Student: One leucine on a target helix is met by side chains from two different binder helices. What surrounds it? The target is holo-[acyl-carrier-protein] synthase from Actinomycetes, and the design is a 90-residue minibinder.

Target sequence: MDHQQIFRDLGAAALATAGRPLSGIGIDLVAISHFSGQLAQPGSSFRTIFTAREQRACLVAADPDASFAARWAAREAFIKAWSQALYGHQPAIADTVEVFSQIEVLLDAWHRPALVLSGEVKEAFECSLPPAQICISLSHDGNYAAAIAVICQQ

Starting binder: QSNLERILDIVDESKDSEEIFRRVYAFMLEHMGGSFTPEERAALDAAYRDGLATGDYDNNLARLFLVARASAPEEEKHRFTLLAGLWWNR

Folding the sequences together gives this model.
Amino acid sequence: MDHQQIFRDLGAAALATAGRPLSGIGIDLVAISHFSGQLAQPGSSFRTIFTAREQRACLVAADPDASFAARWAAREAFIKAWSQALYGHQPAIADTVEVFSQIEVLLDAWHRPALVLSGEVKEAFECSLPPAQICISLSHDGNYAAAIAVICQQ
Amino acid sequence: QSNLERILDIVDESKDSEEIFRRVYAFMLEHMGGSFTPEERAALDAAYRDGLATGDYDNNLARLFLVARASAPEEEKHRFTLLAGLWWNR
């Protein structure tokens, strides 16, 4: 996989939001085969981390390994973007397994992904920043899944 | 609708691990039982007895998914491996 393409996709996403103030941006890369190995191993928290509807969507997708890995990358990218938006202030929420279950990737009727917050994470996000929109973009190629998350003011 | 998708419907519709476990076993007997070898049927029944005896529905559900994998189409076998991994505790 060409890692330069992932960074060019980052730049394209940032330009798409250039008309609104950017609060934070995050990126994450996940090695698909390594992540799939973790999913197949006993004793993981991934059944709790991924919602039931995410698990179904991934298990029926054309490439279930890439689908799971991309959703994990999206969670990590969002956490990094939120952390950047809060630079200079104490963290809004702990980086724990429970946090990941409240950061969900949903598809619309045309299979376009969006990130949806719930529970304590949603409350903390809304309290920590002015009204903001979260945009995500997902991609995979070869053995890597990538996500970018952008937080911008509404 | 494939047997995988029907099993996933049971997972989505059920209230807890015990209900999933019982319904998946019943589904596999009713809709897949004709395709199991005697060894696969014995593994299925053993997993079911162990789950009922111990109350460990998650791990024994993972065993049911591995039996389903054995008779699944080649393109679905990995998906059953992932599903079993999601349910298998240490």

Tutor: All structures and binding outcomes here are computed predictions, untested by experiment. That residue is target Leu59, and binder Leu8 and Leu82 rest against it. Nearby, target Arg56 pairs with binder Asp9 and Asp12, and target Arg47 with binder Asp58. Each mutant is built from the best binder so far, called the parent, and compared with it.

Student: What happens with Leu8Phe and Asp58Pro?

Tutor: Predicted affinity falls sharply. In the parent, Leu8 on helix 1 lies against target Arg56 and Leu59, while Asp58 on helix 4 forms a salt bridge. The mutant cannot be placed reliably. Proline removes the charge and may distort its helix, and phenylalanine adds bulk, so either could contribute.

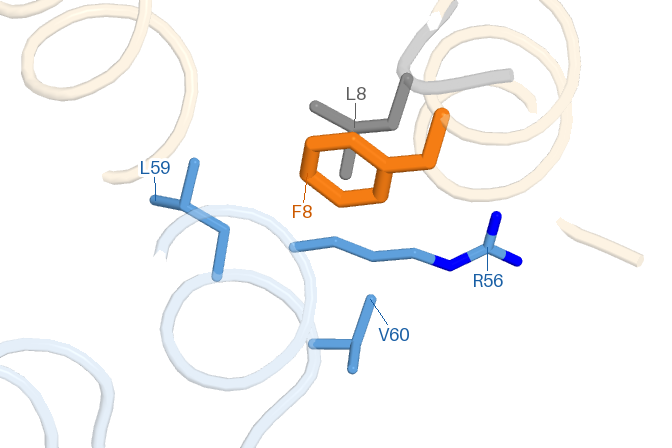
Leu8Phe near target Arg56, Leu59 and Val60, with the old side chain gray, the new one orange and target residues blue. Throughout, dashed lines are the polar contacts of just the one model drawn; the description keeps to bonds found in a majority of the models.

Student: And His78Arg with Trp88Gln?

Tutor: This mutant is predicted to bind better and becomes the parent. On helix 5, His78 hydrogen-bonds to target Asp65, whereas Arg78 makes a salt bridge, plausibly because arginine is more reliably charged. Loop residue 88 keeps its packing against target Pro42 and its backbone bond to Gly43. Binder Arg79 also gains packing on target Leu59. Neither substitution can be credited alone.

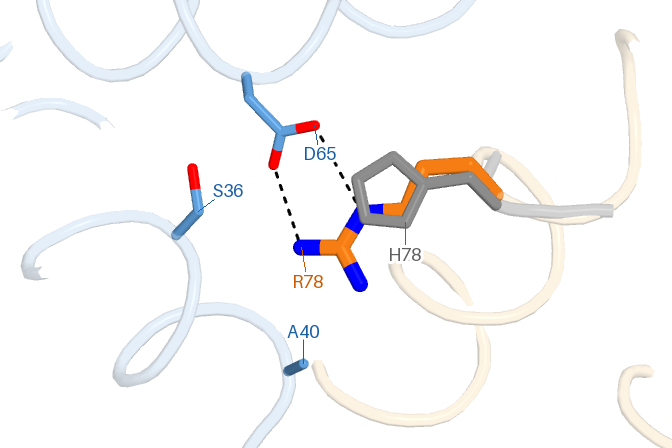
His78Arg with target Ser36, Ala40 and Asp65.

Student: How about Leu8Ser and Arg78Ser?

Tutor: Predicted affinity decreases greatly, and no dependable complex emerges. Serine is probably too small and polar to replace leucine against target Leu59, and it has no charge to offer target Asp65.

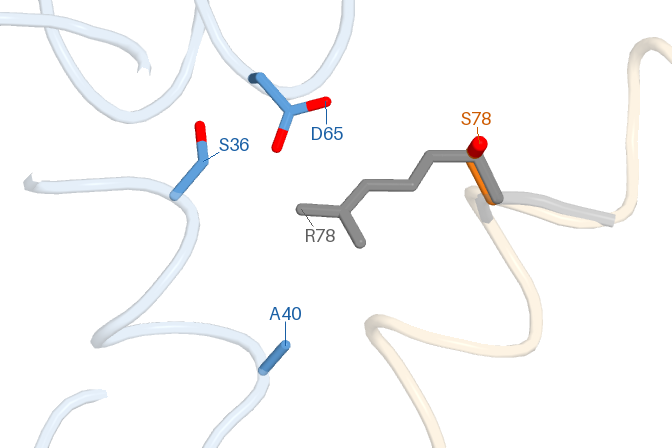
Arg78Ser, overlaid on the parent's pose, with target Ser36, Ala40 and Asp65.

Student: What do Pro38Gly and Thr81Glu do?

Tutor: Predicted affinity rises, and both are carried forward. Position 38 on helix 3 has no lasting target contact before or after. Thr81 on helix 5 grazes target Ala40, and Glu81 has no steady partner. The contacts don't explain this gain.

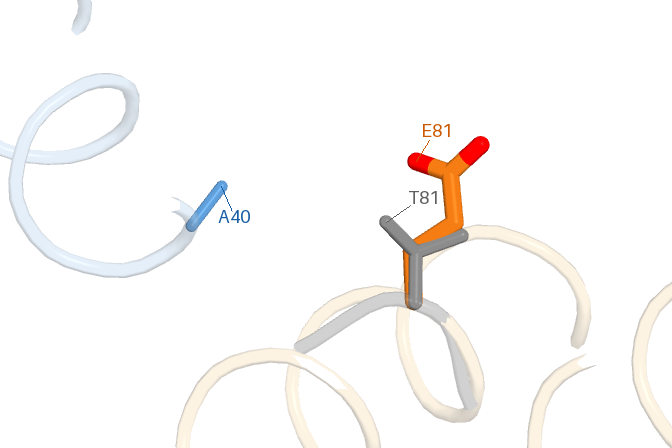
Thr81Glu beside target Ala40.

Student: And Asp50Asn with Ala62Gly?

Tutor: Predicted affinity increases, making this the parent. These positions, on helices 3 and 4, lack steady target contacts in either form. Elsewhere, binder Arg78 gains a hydrogen bond to the backbone of target Ser36, while binder Leu86 loses its packing on target Gln55. The benefit may be indirect, through a shift in how the binder sits.

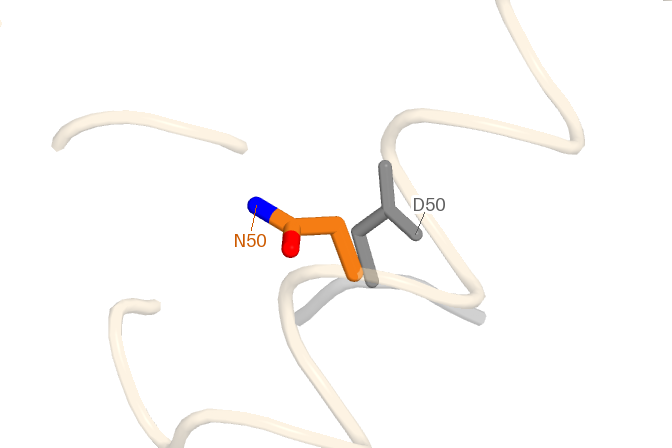
Asp50Asn, with no target residue near enough to draw.

Student: What about Leu4Val with Leu8Phe?

Tutor: It is predicted to bind worse. On helix 1, Val4 settles against target Leu59, which Leu4 only brushes. Phe8 keeps leucine's partners, adds target Gln55 and makes a backbone hydrogen bond to Arg56. Binder Glu5 gains packing on target Val60, but binder Leu82 leaves target Pro64. Extra contact on helix 1 may come at the expense of helix 5.

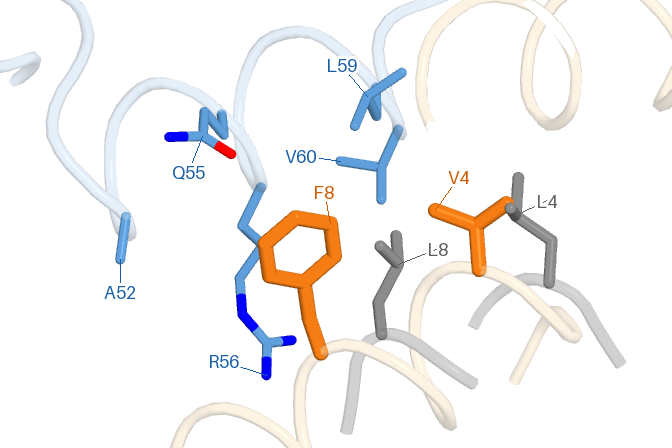
Leu8Phe and Leu4Val with target Ala52, Gln55, Arg56, Leu59 and Val60.

Student: How do Glu5Asp and Arg79Ile fare?

Tutor: Predicted affinity falls steeply. Arg79 on helix 5 hydrogen-bonds to the target backbone at Leu59, Ala61 and Ala62, and leans on Pro64. Isoleucine's side chain cannot donate such bonds and simply rests on Leu59. Binder Arg78 and Leu82 lose packing too. Position 5 is marginal to the interface either way, so losing arginine is the likelier cause.

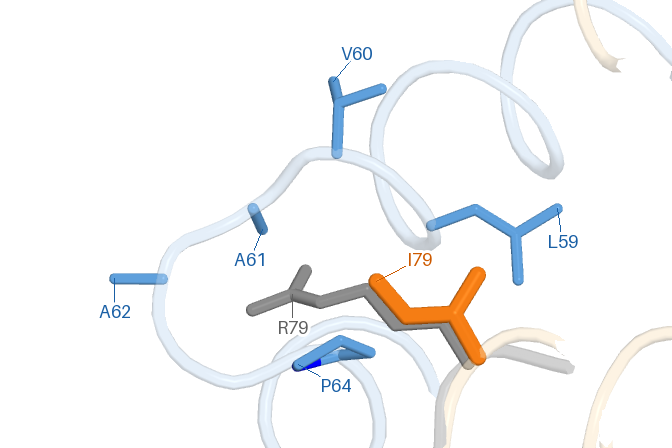
Arg79Ile with target Leu59, Val60, Ala61, Ala62 and Pro64.

Student: And Leu8Asp with Asn89His?

Tutor: That mutant is predicted to bind far worse, with no trustworthy placement. The parent's loop residue Asn89 only skims target Gly43, so suspicion falls on Asp8. Although target Arg56 is close, a carboxylate is a poor partner for nonpolar target Leu59.

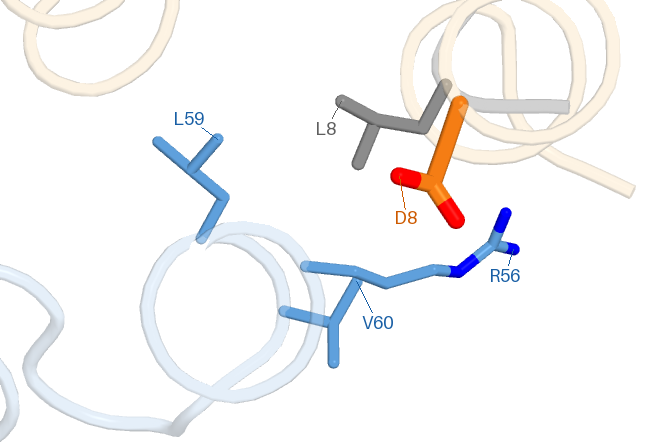
Leu8Asp, overlaid on the parent's pose, with target Arg56, Leu59 and Val60.

Student: What comes of Leu8Tyr and Trp87Asp?

Tutor: There is a large decrease in predicted affinity. Tyr8 keeps leucine's contacts, reaches target Val60 and hydrogen-bonds to the Leu59 backbone. On helix 5, Trp87 lies against target Arg47. Asp87 adds a salt bridge and a backbone bond to that arginine, plus contacts with target Thr48 and Gln55. Despite further gains nearby, binder Asp58 loses its own bridge to Arg47, and binder Arg78 and Leu82 lose packing. The new contacts may displace more valuable ones.

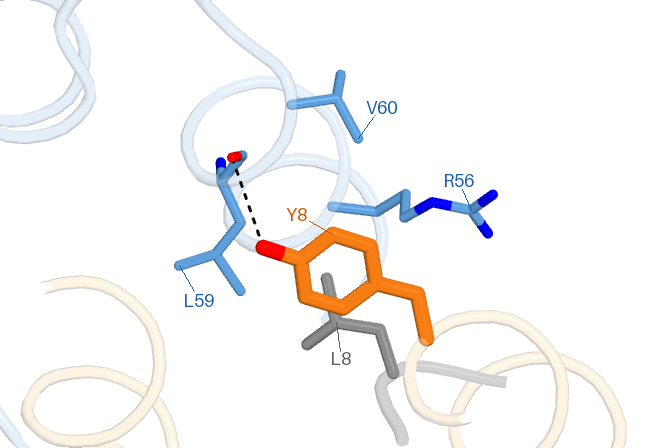
Leu8Tyr with target Arg56, Leu59 and Val60.

Student: What about Arg78Lys and Arg79Tyr?

Tutor: Predicted affinity falls a long way, and the binder's position becomes uncertain. In the parent, these arginines hold target Asp65 and several backbone sites. Lysine keeps a charge and tyrosine offers a hydroxyl, but probably neither reproduces arginine's spread of hydrogen-bond donors.

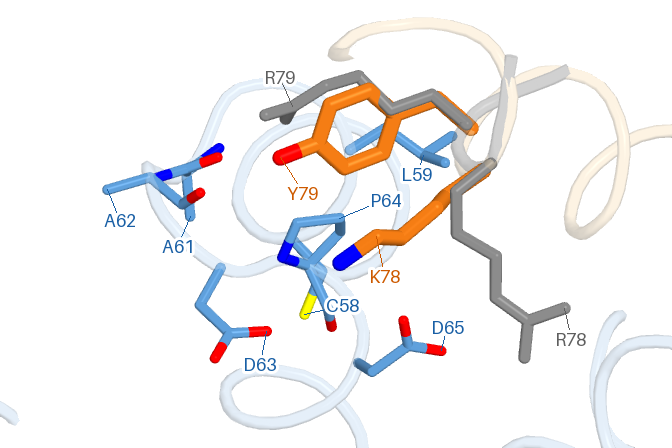
Arg79Tyr and Arg78Lys, overlaid on the parent's pose, with target residues including Leu59, Ala61, Ala62, Pro64 and Asp65.

Student: And if Arg78Lys comes with Asp12Ile?

Tutor: It is predicted to bind much worse. Lys78 still bridges to target Asp65 and hydrogen-bonds to Ser36, but lacks arginine's packing on Asp65. On helix 1, Ile12 trades the salt bridge with target Arg56 for packing against Ala52 and Arg56. Binder Leu82 also loses target Phe68. Both the missing charge pair and lysine's slimmer tip could matter.

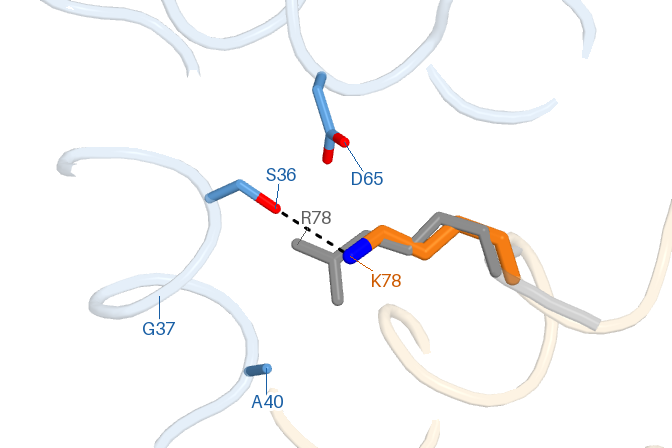
Arg78Lys with target Ser36, Gly37, Ala40 and Asp65.

Student: How about Leu4Phe and Trp87Tyr?

Tutor: Predicted affinity decreases. Phe4 makes fuller contact with target Leu59, and Tyr87 lies against target Arg47 as tryptophan does. However, binder Leu82 and Leu83 both lose Leu59, and Leu82 also loses target Phe68, suggesting that helix 5 sits less snugly.

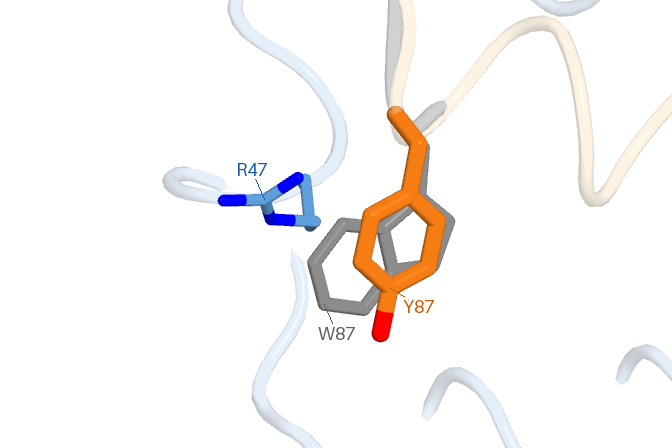
Trp87Tyr beside target Arg47.

Student: What do Glu5Asp and Leu86Gln give?

Tutor: They give a steep fall in predicted affinity, without a reliable bound structure. Leu86 on helix 5 nestles against target Phe46 and Arg47, while Glu5 hardly reaches the target. Putting a polar amide against the phenylalanine ring is the more plausible problem, though Glu5Asp is never tested alone.

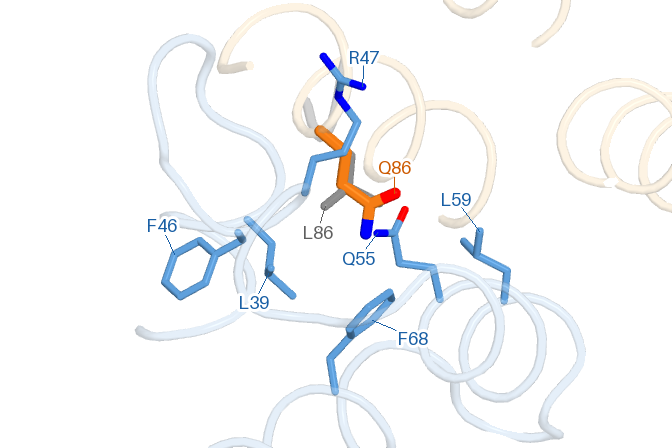
Leu86Gln, overlaid on the parent's pose, with target Leu39, Phe46, Arg47, Gln55, Leu59 and Phe68.

Student: And Leu8Ile with Gln88Leu?

Tutor: This pair is predicted to bind worse. Ile8 still meets target Arg56 and Leu59, and Leu88 still meets target Pro42 and Gly43. Yet packing is lost between binder Arg78 and target Asp65, and between binder Leu82 and target Leu59. Isoleucine's different branching might shift the fit, but the substituted residues' own contacts don't explain the result.

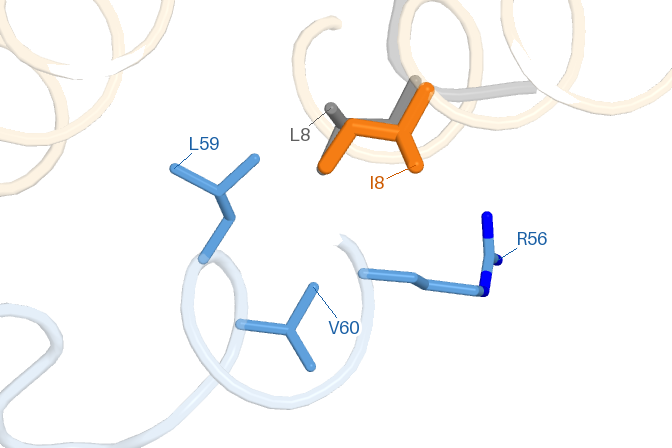
Leu8Ile with target Arg56, Leu59 and Val60.

Student: What happens with Asp58Tyr and Leu86Arg?

Tutor: Predicted affinity decreases sharply, and no convincing arrangement is found. Tyr58 cannot form the salt bridge to target Arg47. Arg86 would bring positive charge beside that same arginine and nonpolar target Phe46, a likely mismatch with both.

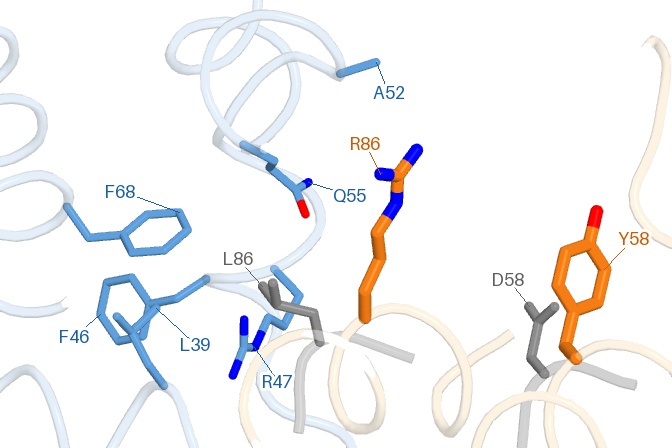
Leu86Arg and Asp58Tyr, overlaid on the parent's pose, with target Leu39, Phe46, Arg47, Ala52, Gln55 and Phe68.

Student: Which design comes out best overall?

Tutor: The one carrying His78Arg, Trp88Gln, Pro38Gly, Thr81Glu, Asp50Asn and Ala62Gly. It is predicted to bind far better than the start, with a confidently modelled interface.

Final binder: QSNLERILDIVDESKDSEEIFRRVYAFMLEHMGGSFTGEERAALDAAYRNGLATGDYDNNLGRLFLVARASAPEEEKRRFELLAGLWQNR

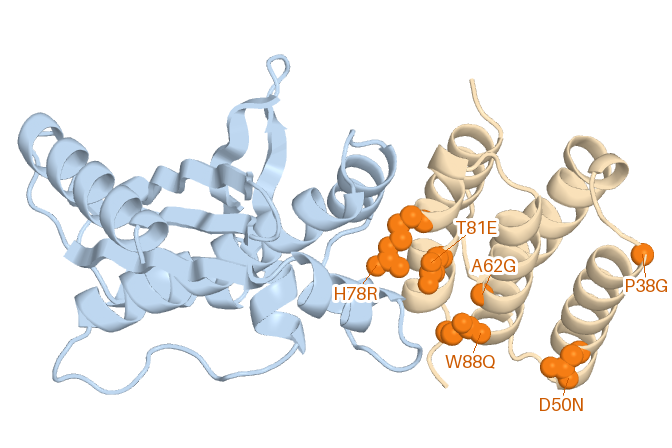
The final complex, with the target pale blue, the binder pale orange and side chains that differ from the start as orange spheres.

Student: So what does this target want from a binder?

Tutor: The substitutions come in pairs, so preferences at single positions are inferences. The predictions favor leucines at binder positions 8, 82 and 83 around target Leu59, with Leu82 also reaching target Leu39, Pro64 and Phe68, and binder Leu86 against target Phe46. They favor acids at binder positions 9 and 12 for target Arg56, and binder Asp58 and Trp87 for target Arg47. Arginine suits binder position 78, facing target Asp65, and position 79, facing the target backbone. Binder position 88 keeps its backbone bond with each side chain tried.

The predictions disfavor mutants that put polar groups at binder positions 8 or 86, reshape Leu8, remove the acids' salt bridges or replace either arginine. Added contacts bring no predicted benefit in the mutants where Leu82 loses part of its packing.